# Redesigning a nanobody interface on the HoxF subunit, swap by swap

The target is HoxF, a subunit of the bacterial hydrogenase that passes electrons from hydrogen to NAD; the chain used may be a single domain of it. The binder is a nanobody, whose three variable loops (CDR1, CDR2 and CDR3) do most of the contacting. No laboratory measurements were used: structures and binding effects alike are computational predictions.

Target sequence: MDEDDCMVNIAKFYLDFTQDESCGKCTPCRIGTKRMYEILDKITIGEGTMEDITKLRNLGKMIKDSALCGLGQTAPNPVLSTLEYFYDEYLAHIQDKRCPAGACKALAKYKIDADKCIGCTACARVCPVNCIEGKPKQKHVIDAEKCIACGACYTACKFDAVIRP

Starting binder, the first parent sequence: QVQLQESGGGLVQAGGSLRLSCAASGRTSNLKLMAWFRQTPGKEREFVAAILLSRGPPLYADSVKGRLTISRGNAKNTVSLQMNVLKPDDTAVYYCAALDIYRGRKEMYWGQGTQVTVSS

Here is the predicted structure of the unmutated complex.
Amino acid sequence: MDEDDCMVNIAKFYLDFTQDESCGKCTPCRIGTKRMYEILDKITIGEGTMEDITKLRNLGKMIKDSALCGLGQTAPNPVLSTLEYFYDEYLAHIQDKRCPAGACKALAKYKIDADKCIGCTACARVCPVNCIEGKPKQKHVIDAEKCIACGACYTACKFDAVIRP
Amino acid sequence: QVQLQESGGGLVQAGGSLRLSCAASGRTSNLKLMAWFRQTPGKEREFVAAILLSRGPPLYADSVKGRLTISRGNAKNTVSLQMNVLKPDDTAVYYCAALDIYRGRKEMYWGQGTQVTVSS
């Protein structure tokens, strides 16, 4: 999946574009768009909150009211429009910690199906960050907080016990 | 090493319409976005519209929303700007731009510009 399929990532991309191409002369535009980008980044890595939605709307209004150049006044529009027309994708990232487009790698959660796992330890042996716990002949469990979503465990499992997001 | 060619500019009366086109050529495999900017003499270049070449909604300046429409063209790496209900204030040189992103490096390429003149 391409980042272009995720509306939160599209909003981040347009903010980055407008920051790079804006005049940069006014503090509300420069600081406000950077702060919006940081909030969107939080959302794409699963750290977003419902309060962040309110912050994005308030920042967008402040930037539009305060910016001195046309691009600065326009910069929050991709965020505000995706919040309006693709709100469910924002909720999925915030409430479900899931990217519907599958583009946000920090939200790609690998999981082990305990019913299929026989405890062969192959997944734990290949994990580069040692996020999989289990002793031989025991069901193995992925620590989702440590997982980097590399997929090595999925490839290594011969019993189809690793579930891809 | 990306070249941009604008076309479609000209003279039109207020209330009229024009359609601008821009085609990118050269090393275009890493182009992500294309955009239109405009500039009147004595003023800074002003953003008009942008669109990702893959998918997703376009971005518009507030001053042109509802009147100007950017869209992906039929040919690869081509965009158009449909300009309706034109006002004398829309008079400017319109520049096409394309954003290349390769392994985190960003470069913006610019066309030569096409004049749009809206007479009252």
């Amino acid at each position: 999946m391409d980042e272009d399929d995720c509306m939160v990532n599209i909003a981040k991309f347009y903010l980055d574009f407008t920051q790079d191409e804006s005049c940069g002369k006014c503090t509300p535009c420069r600081i406000g768009t950077k702060r919006m980008y940081e909030i969107l980044d939080k959302i794409t890595i699963g750290e977003g909150t419902m309060e962040d939605i309110t912050k994005l709307r308030n920042l967008g209004k402040m930037i539009k009211d305060s910016a001195l150049c046309g691009l600065g006044q326009t910069a929050p529009n991709p965020v505000l429009s995706t919040l309006e027309y693709f709100y469910d994708e924002y909720l999925a990232h915030i409430q479900d910690k899931r990217c519907p487009a599958g583009a946000c790698k920090a939200l790609a959660k690998y999981k082990i199906d305990a019913d299929k796992c026989i405890g062969c330890t192959a997944c734990a042996r290949v994990c580069p960050v040692n996020c999989i716990e289990g002793k031989p002949k025991q069901k193995h469990v992925i620590d989702a907080e440590k997982c980097i979503a590399c997929g090595a465990c999925y490839t290594a499992c011969k019993f189809d016990a690793v579930i891809r997001p | 090493q990306v070249q941009l060619q604008e076309s479609g500019g000209g003279l039109v009366q207020a209330g009229g319409s024009l359609r601008l086109s821009c085609a990118a050529s050269g090393r275009t495999s890493n182009l992500k976005l294309m955009a239109w900017f405009r500039q009147t003499p004595g003023k800074e270049r002003e953003f008009v519209a942008a669109i990702l070449l893959s998918r997703g909604p376009p971005l518009y300046a507030d001053s042109v929303k509802g009147r100007l429409t950017i869209s992906r063209g039929n040919a690869k790496n081509t965009v158009s700007l449909q300009m309706n209900v034109l006002k004398p204030d829309d008079t400017a040189v319109y520049y096409c731009a394309a954003l290349d992103i390769y392994r985190g490096r960003k470069e913006m390429y610019w066309g030569q510009g096409t004049q749009v003149t809206v007479s009252s």

Residues are numbered sequentially along each chain, not by an antibody scheme. The modelled site is mostly helical and has two characters. Target residues I10, F13, Y14 and F17 form a greasy strip, while D4, D5, D16, D20 and E21 supply negative charge around it. In the starting binder, L33 (CDR1), L52 and L59 (CDR2), and L99 and I101 (CDR3) meet the greasy strip. K32 (CDR1), R55 (CDR2) and K106 (CDR3) form salt bridges with acidic residues.

Trial 1. Four CDR2 swaps go in together: L52->I, R55->F, P57->M and L59->R. The set is predicted to bind much worse, and the parent sequence stays. In the parent, L52 touches the target's I10 and F13, R55 pairs with D5, and L59 lies against Y14, T74 and P78. The variant has no reliable modelled placement. One likely factor is that F55 cannot replace the salt bridge to D5, but the four effects are not separated.

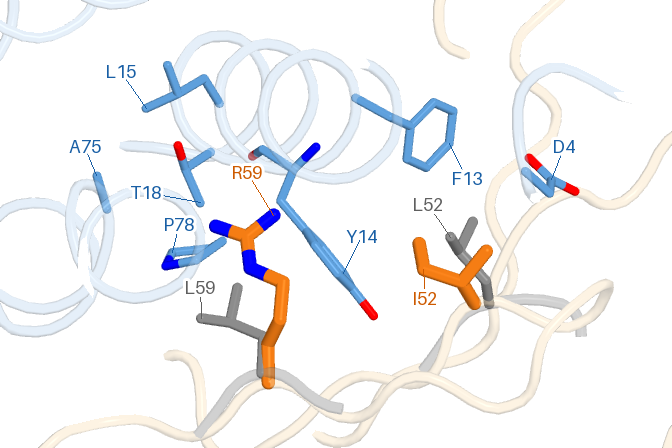
Swaps L52->I and L59->R near target residues F13, Y14 and P78, with the variant laid onto the earlier pose; old side chains are gray, new ones orange and target residues blue. Throughout, dashed lines are the polar contacts of just the one model drawn; the text follows the consensus of the predictions, so the two can differ.

Trial 2. CDR2 changes again, with I51->V, R55->E, P57->T and L59->T. This combination is predicted to weaken binding greatly, so it is not carried forward. I51 only grazes the target's Y14, whereas R55 holds D5 by charge and hydrogen bonding. E55 would set a negative charge beside that negative residue, a plausible cause of trouble. The interface cannot be modelled with confidence, and the swaps are not tested singly.

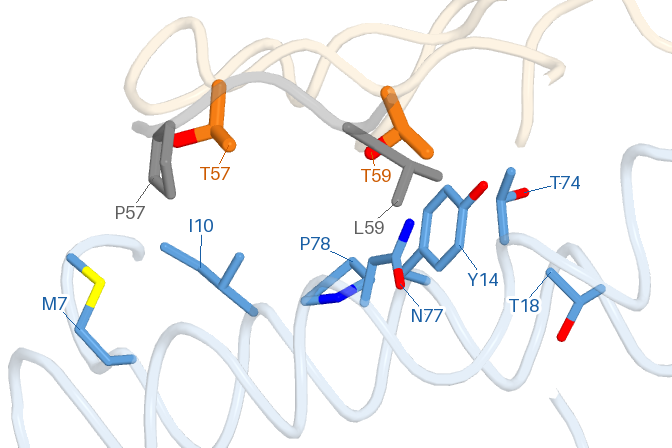
Swaps P57->T and L59->T near target residues Y14, T74, N77 and P78.

Trial 3. The swaps are L53->N in CDR2 and L99->K in CDR3. The pair is predicted to bind about as tightly as the parent sequence, which is kept. Position 53 has no lasting contact before or after. L99 rests on the target's F13, while K99 forms salt bridges with D20 and E21, and R55 loses some contact with D5. Perhaps the new charge pairing roughly pays for the lost greasy contact.

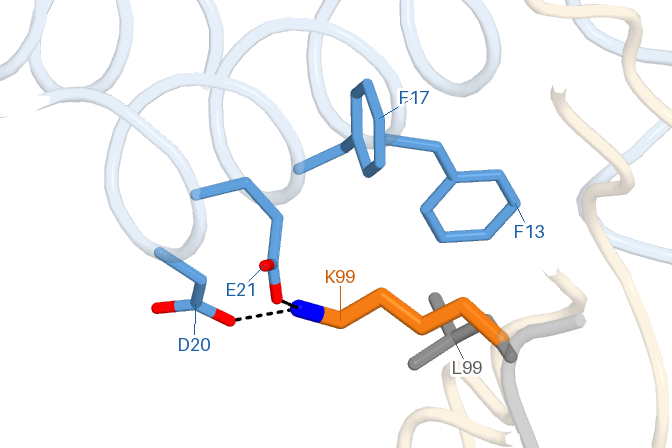
Swap L99->K near target residues F13, F17, D20 and E21.

Trial 4. L53->N returns, now with I101->L in CDR3. The pair is predicted to bind worse, and the parent sequence remains. I101 sits against the target's F13, and leucine is just as greasy and similar in size. The variant's placement is uncertain, and the contacts do not explain the drop.

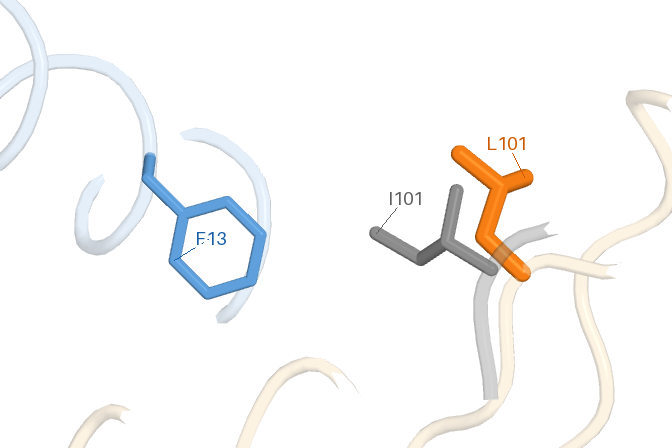
Swap I101->L near target residue F13, with the variant laid onto the earlier pose.

Trial 5. L33->V in CDR1 joins L59->K in CDR2. Binding is predicted to be much weaker, and neither swap is kept. L33 touches the target's F13, Y14 and F17; L59 touches Y14, T74 and P78. Valine is smaller, and lysine brings charge to a largely uncharged patch, so either could cost contact. With no dependable pose, the model cannot say which matters more.

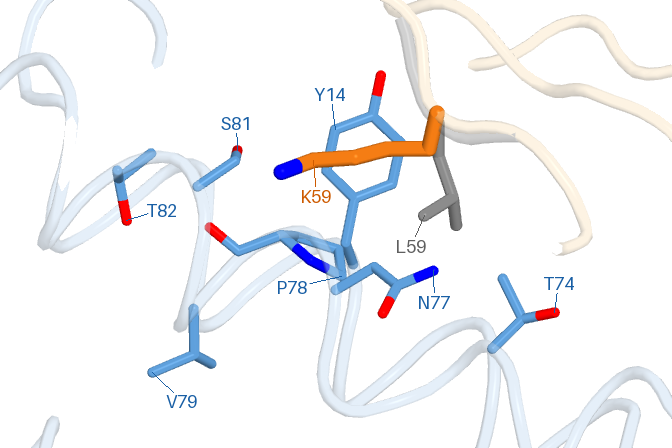
Swap L59->K near target residues Y14, T74, N77 and P78, with the variant laid onto the earlier pose.

Trial 6. The swaps are L33->F in CDR1 and R55->K in CDR2. Together they are predicted to bind far more weakly, leaving the parent sequence unchanged. K55 keeps the positive charge that R55 offers to the target's D5, so loss of charge is not the explanation. F33 is bulkier than leucine and may fit poorly against F13, Y14 and F17, though the model offers no firm pose to check this.

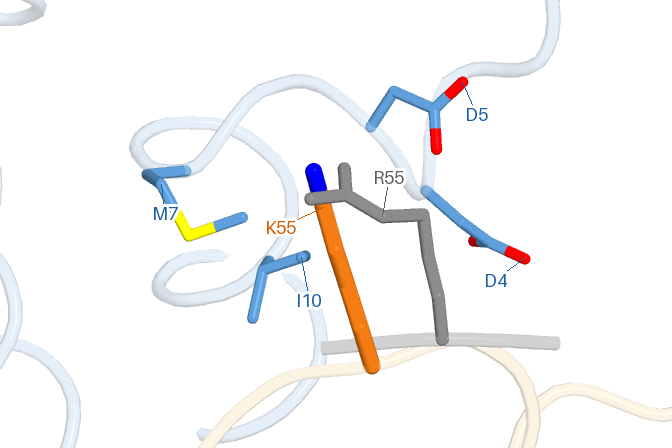
Swap R55->K near target residues D4, D5, M7 and I10.

Trial 7. Two neighbors in CDR2 change: G56->N and P58->V. The variant is predicted to bind much worse and is dropped. In the parent, G56 makes only slight contact with the target's I10, and P58 with Y14. Such small contacts do not account for so large a loss. The variant's own interface is unresolved, so the cause stays open.

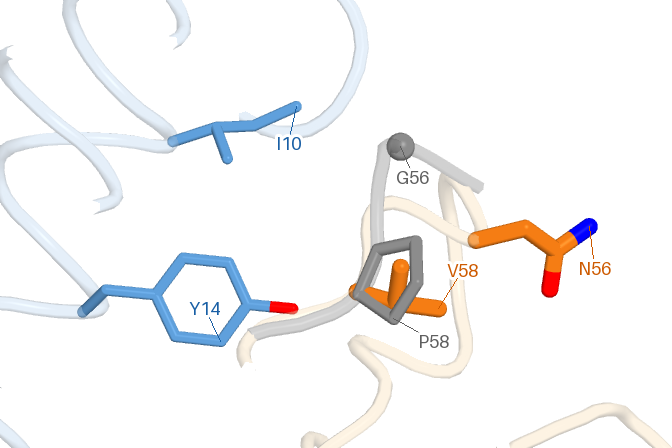
Swaps G56->N and P58->V near target residues I10 and Y14, with the variant laid onto the earlier pose.

Trial 8. This set spans two loops: K32->L and A35->G in CDR1, I101->T and K106->R in CDR3. It is predicted to weaken binding severely, and the parent sequence stands. K32 pairs with the target's D4, I101 touches F13, and K106 pairs with D16 and D20. L32 cannot form a salt bridge, which may contribute, whereas R106 keeps its positive charge. No trustworthy pose emerges to divide the blame.

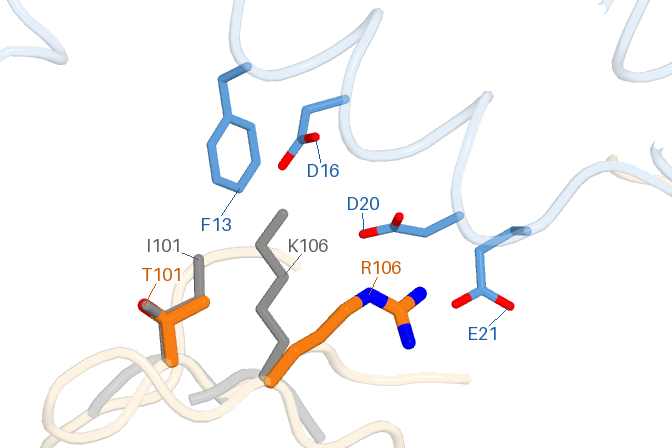
Swaps I101->T and K106->R near target residues F13, D16, D20 and E21, with the variant laid onto the earlier pose.

Trial 9. Four swaps are combined: L52->V and S54->T in CDR2, L99->K and I101->L in CDR3. The set is predicted to bind better, and all four swaps enter the new parent sequence. V52 keeps I10 and F13 and adds contact with the target's Y14. T54 hydrogen-bonds to the backbone of D4. K99 trades F13 for salt bridges with D20 and E21, while L101 has no lasting contact and K106 loses its bridge to D16. Added polar and charged pairing may help, but no single swap can claim the gain.

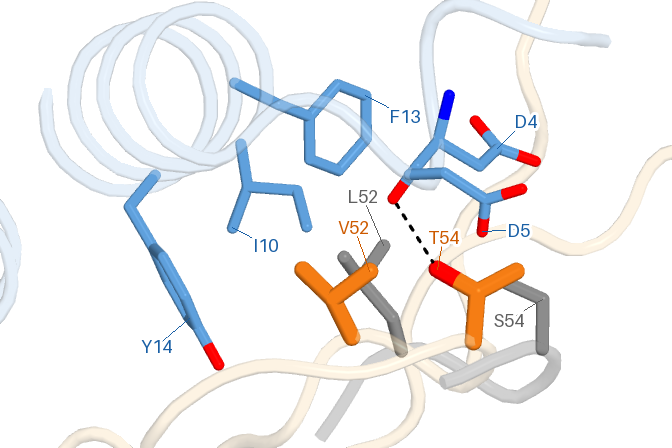
Swaps L52->V and S54->T near target residues D4, I10, F13 and Y14.

Trial 10. In CDR2, T54->S and G56->L are made together. The pair is predicted to bind more tightly, and both swaps join the parent sequence. The binder shifts on the target. S54 now hydrogen-bonds to D2 through both backbone and side chain, and K32 exchanges its salt bridge with D4 for one with D5. G56 offered almost nothing; L56 reaches T82 and F86. That new greasy contact is a reasonable part of the explanation, though the swaps are not separated.

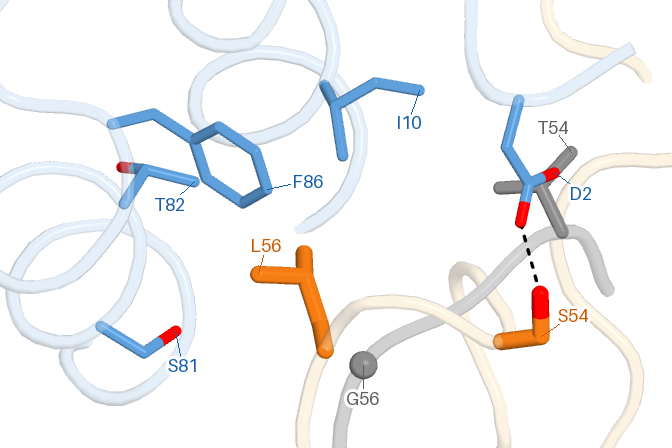
Swaps T54->S and G56->L near target residues D2, T82 and F86, with the old binder laid onto the new pose.

Trial 11. L33->I in CDR1 is paired with R103->P in CDR3. The variant is predicted to bind worse and is set aside. I33 still touches the target's F13, Y14 and F17, and position 103 has no steady contact either way. Nearby, L53 loses M7 and I10, but E44 gains a salt bridge with K25. The direct contacts do not explain the result.

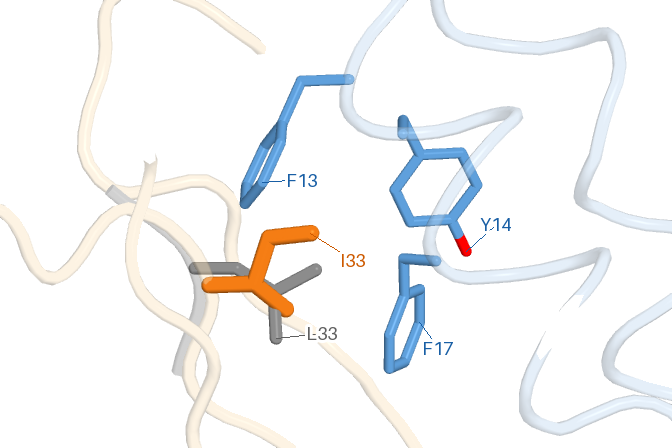
Swap L33->I near target residues F13, Y14 and F17.

Trial 12. The swaps are L56->G in CDR2 and L101->I in CDR3. Together they are predicted to weaken binding, and the parent sequence keeps both leucines. G56 loses the target's T82 and F86, having no side chain to cover them. I101 keeps F13 but loses I10. The pose also shifts, and K32 gives up its salt bridge with D5. The missing greasy surface at 56 probably contributes, without being isolated as the cause.

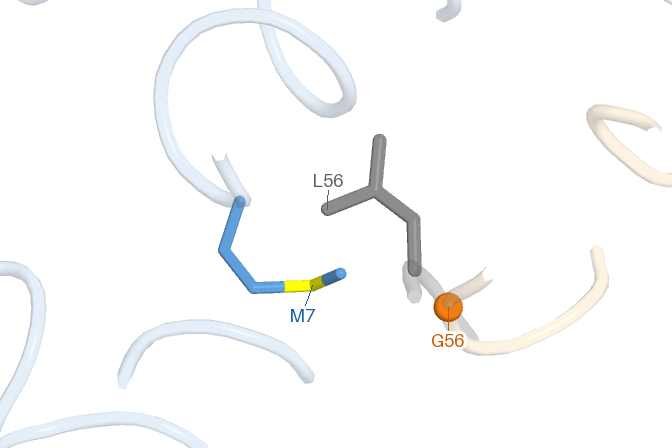
Swap L56->G near target residue M7, with the old binder laid onto the new pose.

Trial 13. R55->S in CDR2 comes with M108->I in CDR3. Predicted binding is essentially level, so the parent sequence is retained. R55 hydrogen-bonds to the backbone of the target's D2 and touches D2 and F86; S55 keeps only F86. I108 preserves the contacts with F17 and E21, as might be expected of another greasy side chain. Elsewhere, small gains by V52 and L56 accompany small losses by K32 and L101.

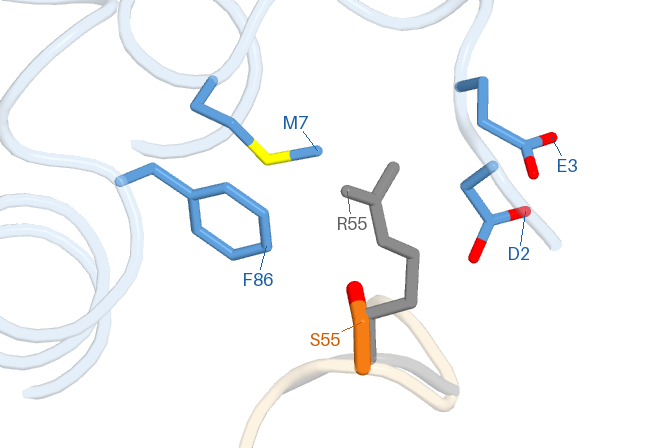
Swap R55->S near target residues D2, E3, M7 and F86.

Trial 14. P57->S and L59->D both fall in CDR2. The double variant is predicted to bind about equally well, and it is not adopted. S57 loses contact with the target's Y85. D59 gives up Y14 and P78 but stays near T74 and N77, adding a hydrogen bond to N77. That polar bond may offset some lost greasy contact; new contacts from R55 to E3 and D5 may also help.

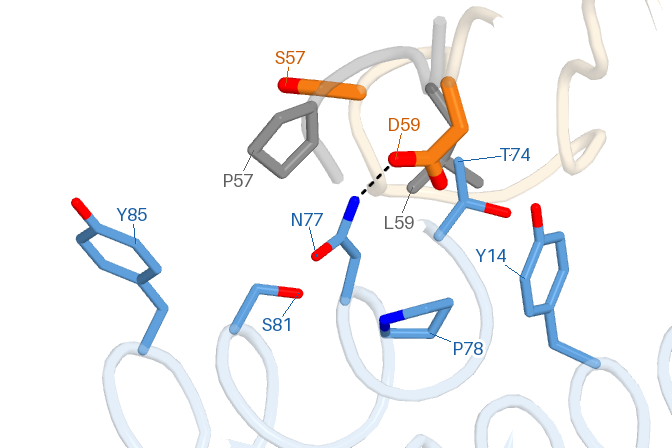
Swaps P57->S and L59->D near target residues Y14, T74, N77, P78 and Y85.

Trial 15. Two aromatic residues are introduced: L33->W in CDR1 and L101->Y in CDR3. The pair is predicted to bind far worse, and the parent sequence stays. L33 touches the target's F13, Y14 and F17, while L101 touches I10 and F13. Both replacements are much larger, so crowding is a fair suspicion. The model gives no settled pose to confirm it.

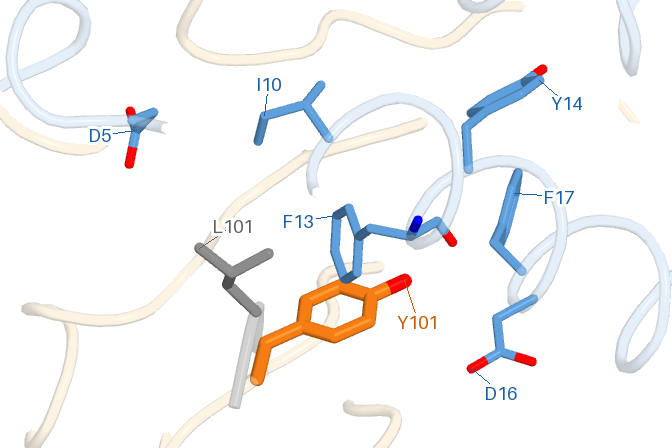
Swap L101->Y near target residues I10, F13, Y14 and F17, with the variant laid onto the earlier pose.

Trial 16. V52->M in CDR2 is combined with K106->Y in CDR3. No clear change in binding is predicted, and neither swap is kept. M52 adds the target's F13 to the existing Y14 contact, and Y106 reaches F13, D16 and Y37. Against this, L53 loses M7 and I10, and S54 loses its side-chain hydrogen bond to D2. Gains and losses may simply balance.

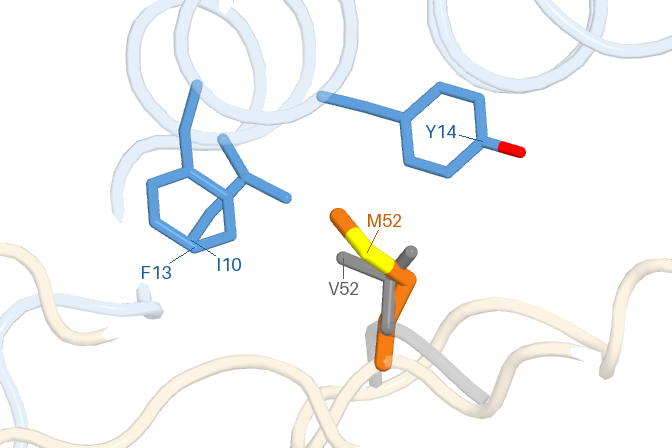
Swap V52->M near target residues I10, F13 and Y14.

Trial 17. Adjacent CDR2 residues change: V52->L and L53->D. The pair is predicted to strengthen binding, and both swaps enter the parent sequence. L52 extends contact from the target's Y14 to I10, F13 and P78. D53 gives up greasy contact with M7 and I10 and sits near D2 and D5, whose like charge should be unfavorable. The larger greasy side chain at 52 is therefore the likelier source of benefit, but the pair is never split.

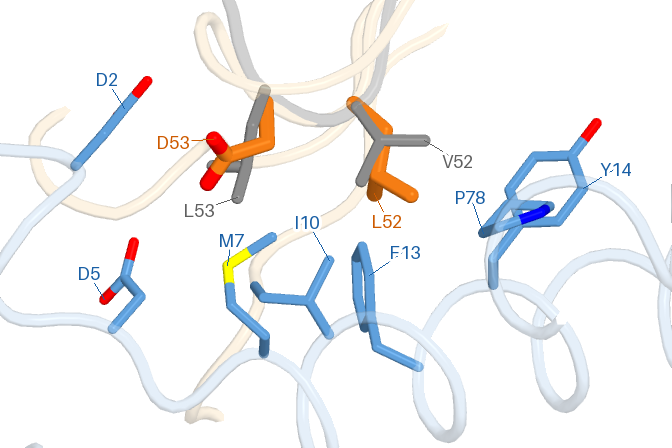
Swaps V52->L and L53->D near target residues D2, D5, I10, F13, Y14 and P78.

Trial 18. The last set holds R55->L and L56->Y in CDR2, with L101->D and K106->H in CDR3. It is predicted to bind worse, and the parent sequence is unchanged. L55 loses the hydrogen bonds to the backbone of the target's D2 and D5. Y56 gains a hydrogen bond to S81 but loses M7 and F86, while H106 gains one to D16. D101 nearly loses F13 and no longer meets I10; a charged side chain suits that greasy spot poorly. The pose shifts, so the effects remain entangled.

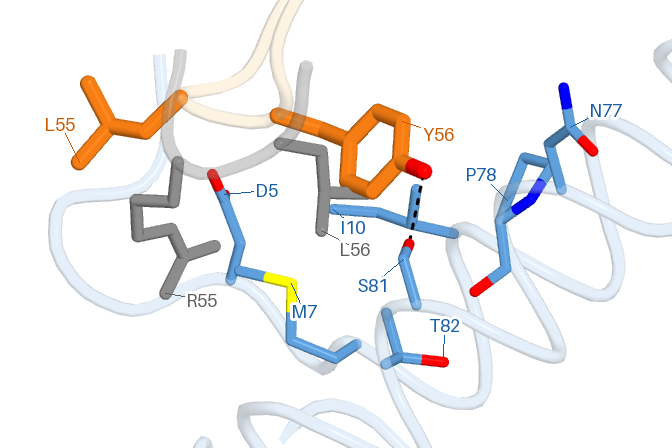
Swaps R55->L and L56->Y near target residues D5, M7, I10, P78, S81 and T82.

The overall best is the parent sequence set in trial 17. It differs from the starting binder by L53->D, G56->L, L99->K and I101->L, and it is predicted to bind much better.

Final sequence: QVQLQESGGGLVQAGGSLRLSCAASGRTSNLKLMAWFRQTPGKEREFVAAILDSRLPPLYADSVKGRLTISRGNAKNTVSLQMNVLKPDDTAVYYCAAKDLYRGRKEMYWGQGTQVTVSS

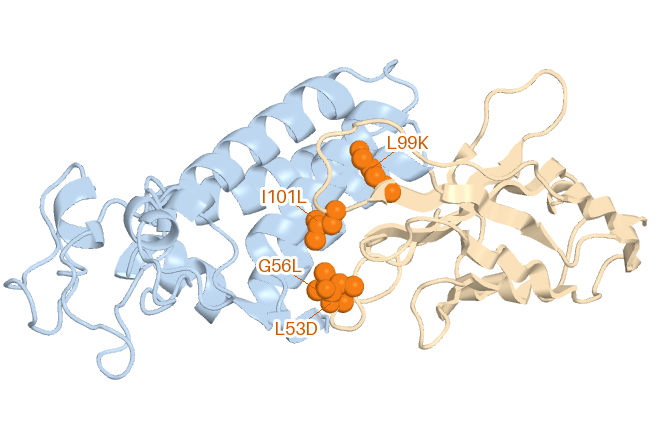
The whole final complex, with the target pale blue, the binder pale orange and side chains that differ from the start shown as orange spheres.

What does this target want from a binder? The predictions favor greasy side chains over the strip formed by I10, F13, Y14 and F17. At binder position 33, leucine is the safest choice: sets containing V, F, I or W all fall behind, though each has a partner swap. Position 52 also suits a greasy residue. Leucine makes the broadest contact there, and valine and methionine are workable. At 101, leucine touches I10 and F13 in the final model, while sets with T, Y or D do worse. Leucine at 56 usefully reaches toward T82 and F86; sets with G, N or Y there lose ground.

Around the strip, the predictions favor positive charge. K32 pairs with D2 and D5 in the final model, and K99 with D16 and D20. Arginine at 55 holds the backbone of D2 and D5, yet serine is tolerated in one pair, so it is helpful rather than essential. Positions 59 and 106 also have some freedom: D59 and Y106 each appear in pairs predicted to bind about equally well.

The main things to avoid are large aromatics at 33 and 101, and charge buried at 101. Adding negative charge near the target's acidic residues is a risk, as the E55 set suggests, but D53 sits in the best design, so this is a caution and not a rule. Most swaps were tried in company, and testing them singly would show which ones truly matter.